# Side-chain changes in an antibody Fv against a DUF2845 protein

The target was a DUF2845 domain-containing protein from Gammaproteobacteria.

Target sequence: MMKTTLLAALLLLASLAQASSTLRCGSELISLGDSAWEVLRKCGEPVNQSQLGLKLQRDEYGLRYDVGVEEWIYGPRNGMYHILRFEGGRLRDIRSERNL

Starting Fv: VH: QVQLVQSGAEVKKPGSSVKVSCKASGYTASQGMISWVRQAPGQGLEYLGIILVLLEIPNYNEKFKGRVTITADKSTSTAYMELSSLRSEDTAVYYCARLHIHMYSGSPDTAVWGQGTMVTVSS VL: DVVMTQSPLSLPVTLGQPASISCRSSQSLNDSDGNYRLYWFQQRPGQSPRRLIYKVSNRASGVPDRFSGSGSGTDFTLKISRVEAEDVGVYYCMQLDPPLLTFGQGTKLEIK

The site centered on a target helix bearing A36, W37 and L40 through C43. Around it lay the stretch from C25 to E28, the loop residues G44 and E45, and strands carrying Q49, E70, W72 and F86. In the starting design, CDR-H2 and CDR-L3 gathered around W37, CDR-H1 met Q49, CDR-H3 ran past the end of the helix, and the VL loops hydrogen-bonded to R41 and K42.

Binder residues are marked VH or VL and numbered sequentially along each chain; unmarked residues are the target's. Nothing was measured at the bench: all structures and binding effects were computed predictions.

## 1. VH L55->M

Placed in the starting design, VH L55->M shifted predicted binding strongly for the better. Leucine at this CDR-H2 position had rested only against E70, whereas methionine also reached A36, W72 and F86. Its longer, flexible side chain probably fitted this largely hydrophobic patch more fully. Elsewhere, VH I101 gained a hydrogen bond to E45, and VH Y104 gained one to R77 while leaving Y74. This candidate became the working design.

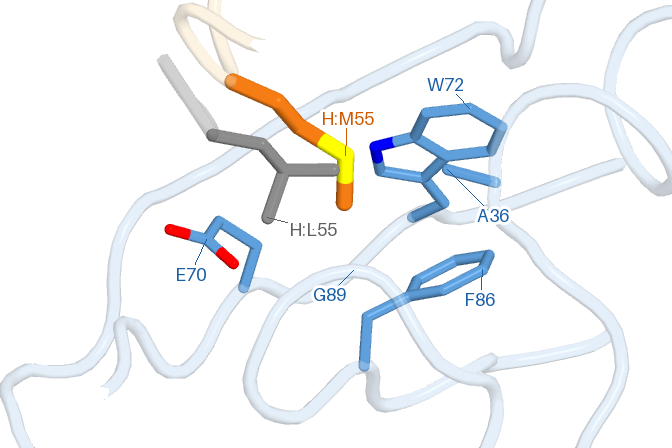
VH L55->M beside target A36, E70, W72 and F86, with the old side chain gray, the new one orange and target residues blue. The close-ups each come from a single predicted structure, whose polar contacts are dashed; only those that persist from model to model count as bonds in the text.

## 2. VH M55->F

With VH M55->F installed, the Fv was predicted to be a far inferior binder. Phenylalanine touched the same residues as methionine and added G89, but VH N59 lost W37, VL P98 stopped packing against R41, and VH Y104 lost its bond to R77. The rigid ring may have fitted only by displacing neighboring parts of the interface. Methionine stayed.

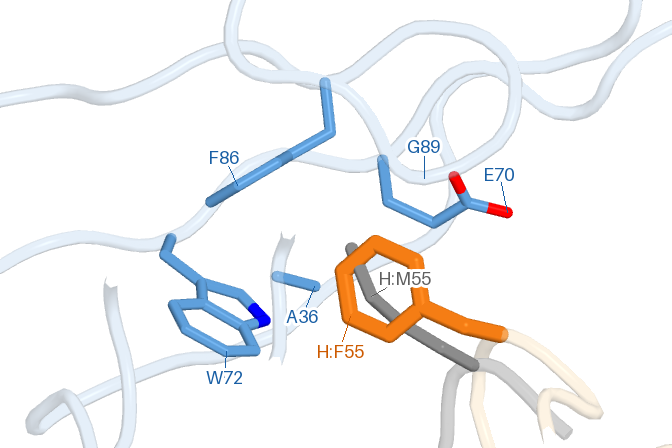
VH M55->F among target A36, E70, W72, F86 and G89.

## 3. VL S32->R

VL S32->R against the working design was a tie in predicted binding. The CDR-L1 serine had hydrogen-bonded through its backbone to S27 and leaned on E28. Arginine instead formed a salt bridge with E28, but also lay against the positively charged R41. That repulsion and the lost bonds plausibly offset the new attraction, and the change was not kept.

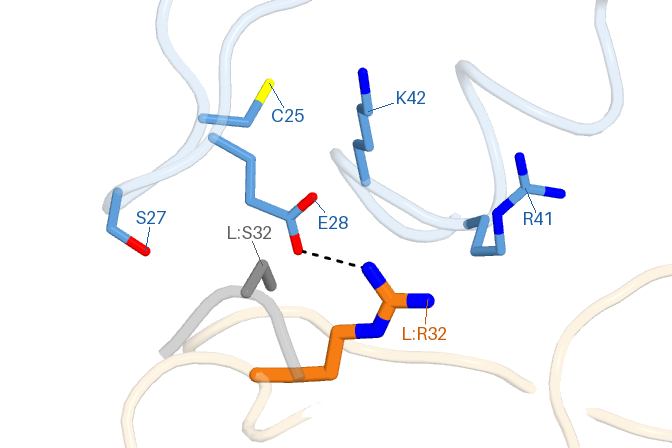
VL S32->R near target S27, E28, R41 and K42.

## 4. VH L99->G

Relative to the working design, VH L99->G was modelled as detrimental to binding. Both residues only grazed E45, so target contacts did not explain the loss. Glycine removes bulk and frees the backbone, which may have left CDR-H3 less well supported. Leucine was retained.

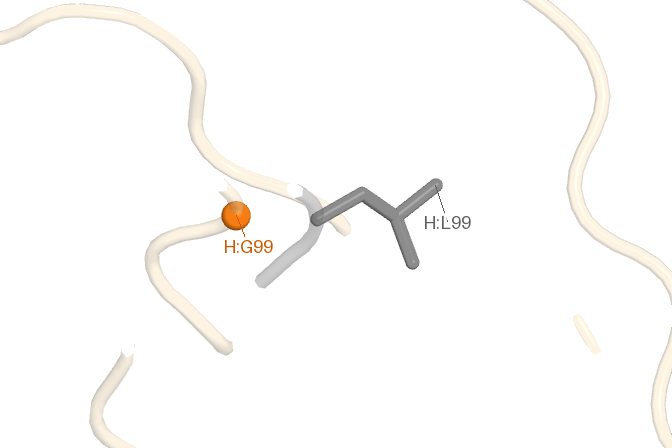
VH L99->G, with no target residue close enough to be drawn.

## 5. VL S32->T

The computed verdict on VL S32->T was probably no real difference in affinity. Threonine gave up serine's contacts with S27 and E28 and merely brushed R41 and K42, while the framework residue VH K74 lost a hydrogen bond to Q51. These interactions apparently contributed little on balance. Serine stayed.

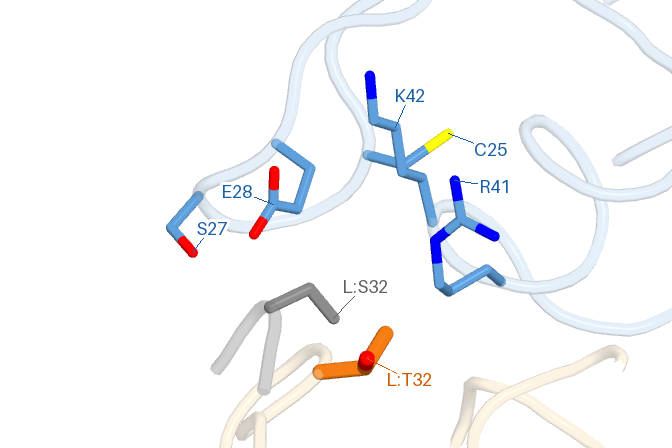
VL S32->T alongside target S27, E28, R41 and K42.

## 6. VH M103->K

All told, the VH M103->K candidate was predicted to bind more strongly. Methionine in CDR-H3 had simply packed against C43. Lysine kept that contact and hydrogen-bonded to the backbones of C25 and K42. Carbonyl oxygens exposed at the end of a helix suit an ammonium group, which may explain the gain.

Elsewhere, VH L52 reached W72, VL S32 bonded to E28 and VL D33 met G26, although VH N59 left W37. This candidate became the working design.

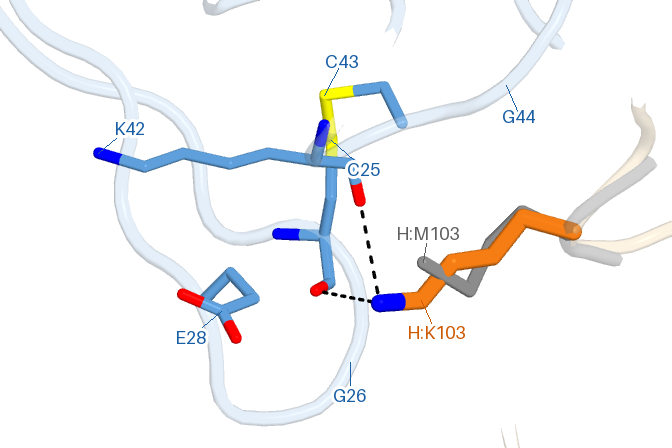
VH M103->K beside target C25, K42 and C43.

## 7. VL P99->Y

Introduced into the working design, VL P99->Y shifted predicted binding sharply for the worse. Tyrosine lay against W37, as the CDR-L3 proline had. Despite some gains elsewhere, VH L52 lost W72, VH I101 lost L40 and VH K103 lost its bond to C25. Proline's compact ring and restricted backbone may have helped both chains seat around the helix. The change was dropped.

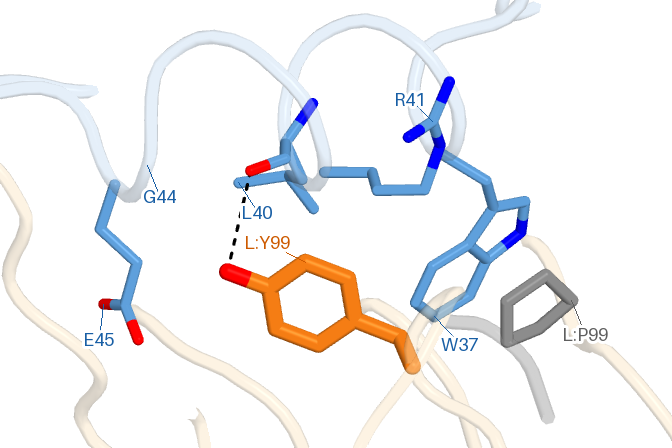
VL P99->Y near target W37, L40 and R41.

## 8. VL P99->F

Carrying VL P99->F, the Fv was expected to be a much poorer binder. Phenylalanine kept the W37 contact and added R41, yet VH I101 again lost L40, and VH M33 moved from W37 to E45. Since both aromatics fared badly, bulk or the loss of proline was a likelier cause than tyrosine's hydroxyl. Proline remained.

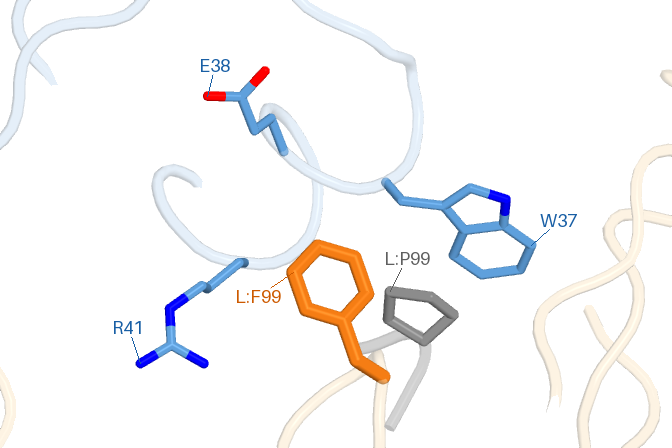
VL P99->F beside target W37, E38 and R41.

## 9. VH I57->M

Between VH I57->M and the working design, modelled binding was even. Methionine preserved this CDR-H2 position's packing against W37 and extended to G89. A glycine offers little surface to bury, so the extra reach probably added little. Isoleucine was kept.

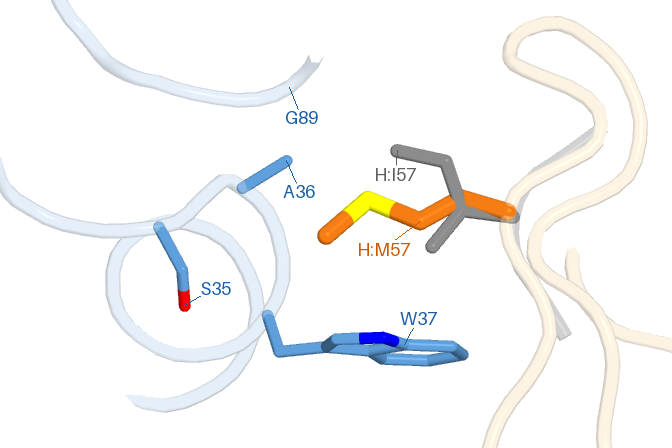
VH I57->M near target W37 and G89.

## 10. VH Y104->F

VH Y104->F was predicted to be roughly neutral for binding. The CDR-H3 tyrosine had packed against C25 and R77 and hydrogen-bonded to R77 and the G26 backbone. Phenylalanine lay against C25 and G26 without those bonds, and VH K103 lost its bond to C25. The hydroxyl thus seemed dispensable, though tyrosine stayed.

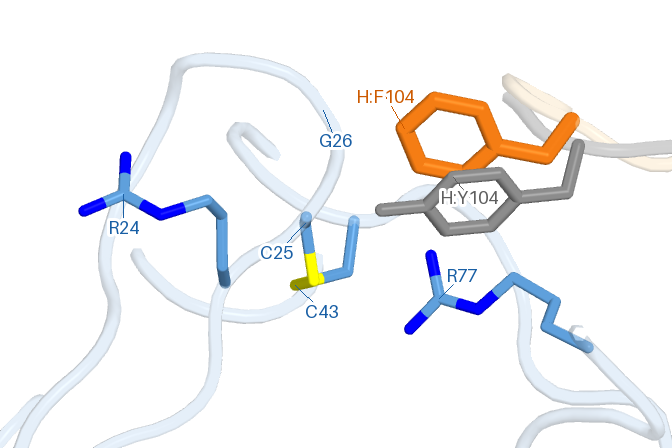
VH Y104->F among target C25, G26 and R77.

## 11. VH K103->R

For VH K103->R, the prediction was probably no real change in affinity. Arginine kept the C43 contact and the hydrogen bond to the K42 backbone, but only packed against C25. What lysine and arginine shared, a positive donor reaching the K42 carbonyl, therefore looked more important than the bond to C25. Lysine was carried forward.

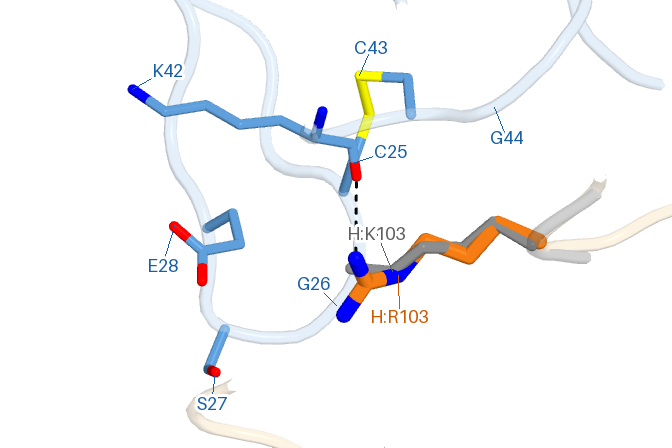
VH K103->R beside target C25, K42 and C43.

## 12. VH I51->F

Overall, the VH I51->F candidate was computed to bind more weakly. This CDR-H2 isoleucine had scarcely reached W37, and phenylalanine made no consistent target contact, a difference too small to explain the result. The larger ring may have disturbed the packing beneath the loop. Isoleucine stayed.

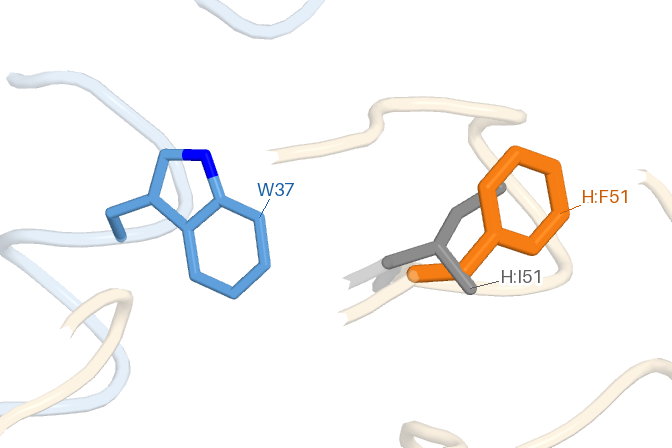
VH I51->F with target W37.

## 13. VL S32->K

In the working design, VL S32->K left predicted binding about where it was. Lysine rested against S27 and E28 without serine's hydrogen bonds, and VL D31 came close to the like-charged E28. As with arginine, a positive charge here brought no net benefit, and serine was retained.

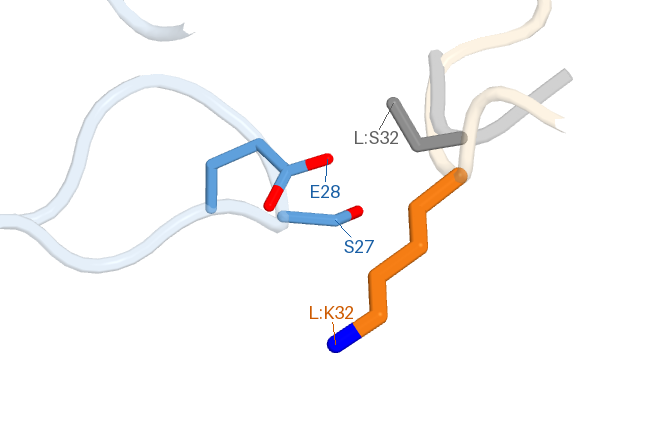
VL S32->K next to target S27 and E28.

## 14. VH Q31->K

With VH Q31->K in place, the Fv was modelled as an equivalent binder. The CDR-H1 glutamine had only skimmed Q49 in the working design, whereas lysine packed against it. Closer contact with a neutral, polar side chain seemed to be worth little. The change was set aside.

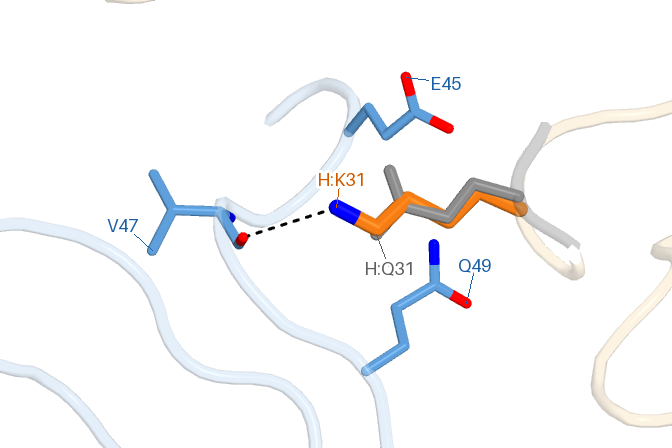
VH Q31->K near target E45, V47 and Q49.

## 15. VL R37->V

VL R37->V versus the working design gave neither a predicted advantage. The CDR-L1 arginine had hydrogen-bonded to the R41 backbone, while valine had no lasting contact with the target. VH contacts also shifted, with gains at Q49 and Q51 and losses at W37, W72 and C25. Either the arginine's bond mattered little or the rearrangement compensated. Arginine stayed.

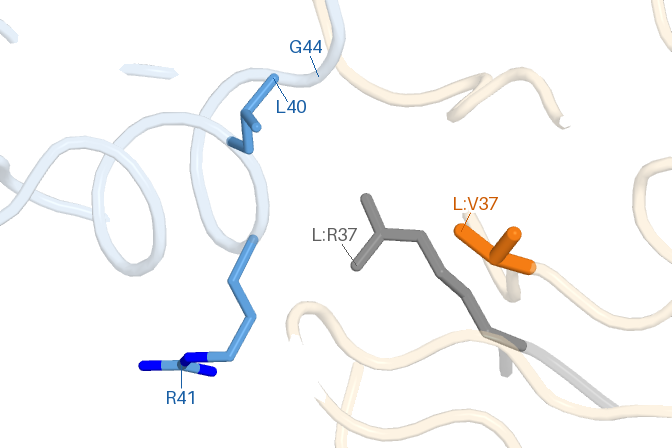
VL R37->V near target L40, R41 and G44.

## 16. VH M33->T

Compared with the working design, VH M33->T was predicted to benefit binding. Methionine in CDR-H1 had pressed against W37 and L40, whereas threonine only lightly touched these and E45. Nearby, VH Q31 now packed against Q49 and hydrogen-bonded to N48 and the Q49 backbone. The shorter side chain may have let the loop settle against that strand, outweighing interactions lost at Q51, C25 and S27. This candidate became the working design.

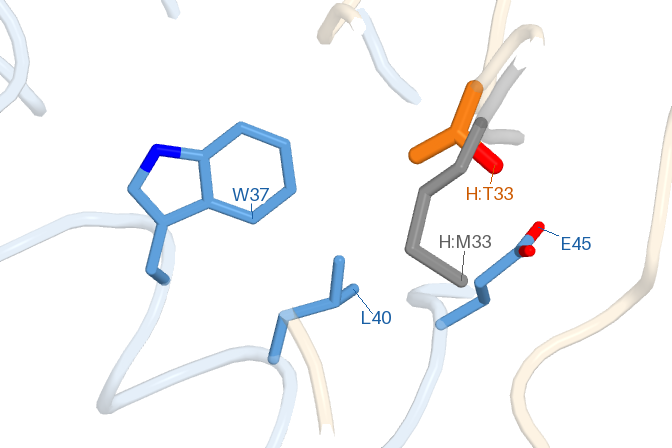
VH M33->T beside target W37, L40 and E45.

## 17. VH L52->F

The modelled reading of VH L52->F was probably unchanged affinity. Phenylalanine kept the CDR-H2 leucine's contacts with W37 and W72 and added A36 and L40. However, VH I101 lost its packing against L40 and E45, suggesting that the ring mostly redistributed contact between loops. Leucine was kept.

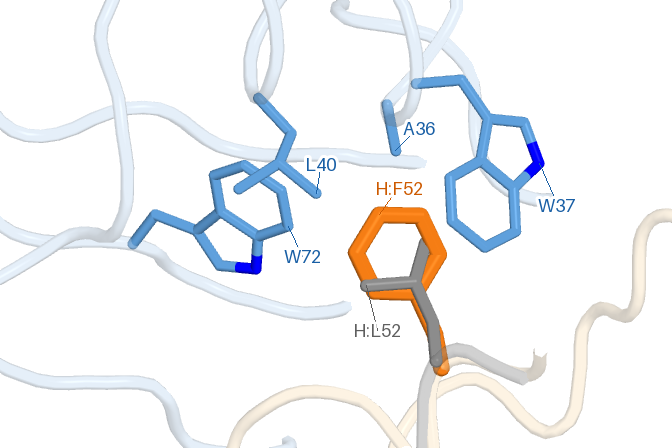
VH L52->F among target A36, W37, L40 and W72.

## The best design and what the target favored

The best design was candidate 16, which combined VH L55->M, VH M103->K and VH M33->T and was predicted to bind far better than the starting Fv.

Final Fv: VH: QVQLVQSGAEVKKPGSSVKVSCKASGYTASQGTISWVRQAPGQGLEYLGIILVLMEIPNYNEKFKGRVTITADKSTSTAYMELSSLRSEDTAVYYCARLHIHKYSGSPDTAVWGQGTMVTVSS VL: DVVMTQSPLSLPVTLGQPASISCRSSQSLNDSDGNYRLYWFQQRPGQSPRRLIYKVSNRASGVPDRFSGSGSGTDFTLKISRVEAEDVGVYYCMQLDPPLLTFGQGTKLEIK

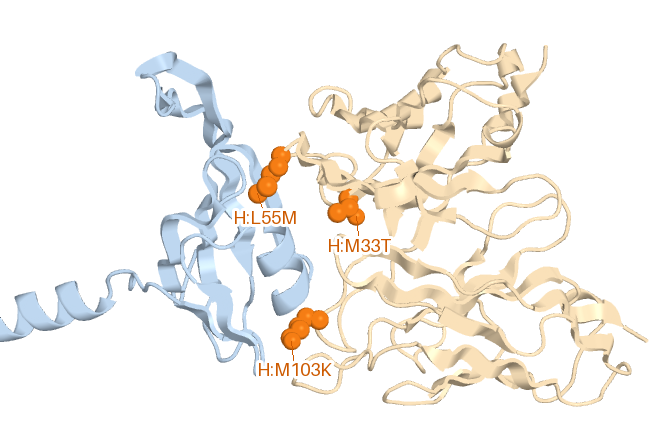
The whole final complex, with the target pale blue, the binder pale orange and side chains that differ from the start as orange spheres.

The predictions favored a hydrophobic rim around W37, built from VH I50, VH L52 and VL P99, with a flexible methionine at VH 55 reaching A36, W72 and F86. At the end of the helix they favored a long, positive hydrogen-bond donor at VH 103, either lysine or arginine, directed at the K42 backbone. At VH 33, the smaller threonine was preferred to methionine. VH H100 and VH I101 engaged E45, and VL P98 engaged R41, although no candidate tested those positions.

The changes to avoid, by these predictions, were aromatic rings at VH 55, VL 99 and VH 51, and glycine at VH 99. The substitutions tried at VL 32, VL 37, VH 31, VH 52, VH 57 and VH 104 made little difference. Touching more of the target was a poor guide by itself: the favored side chains appeared to suit their own patch while leaving the neighboring loops well seated.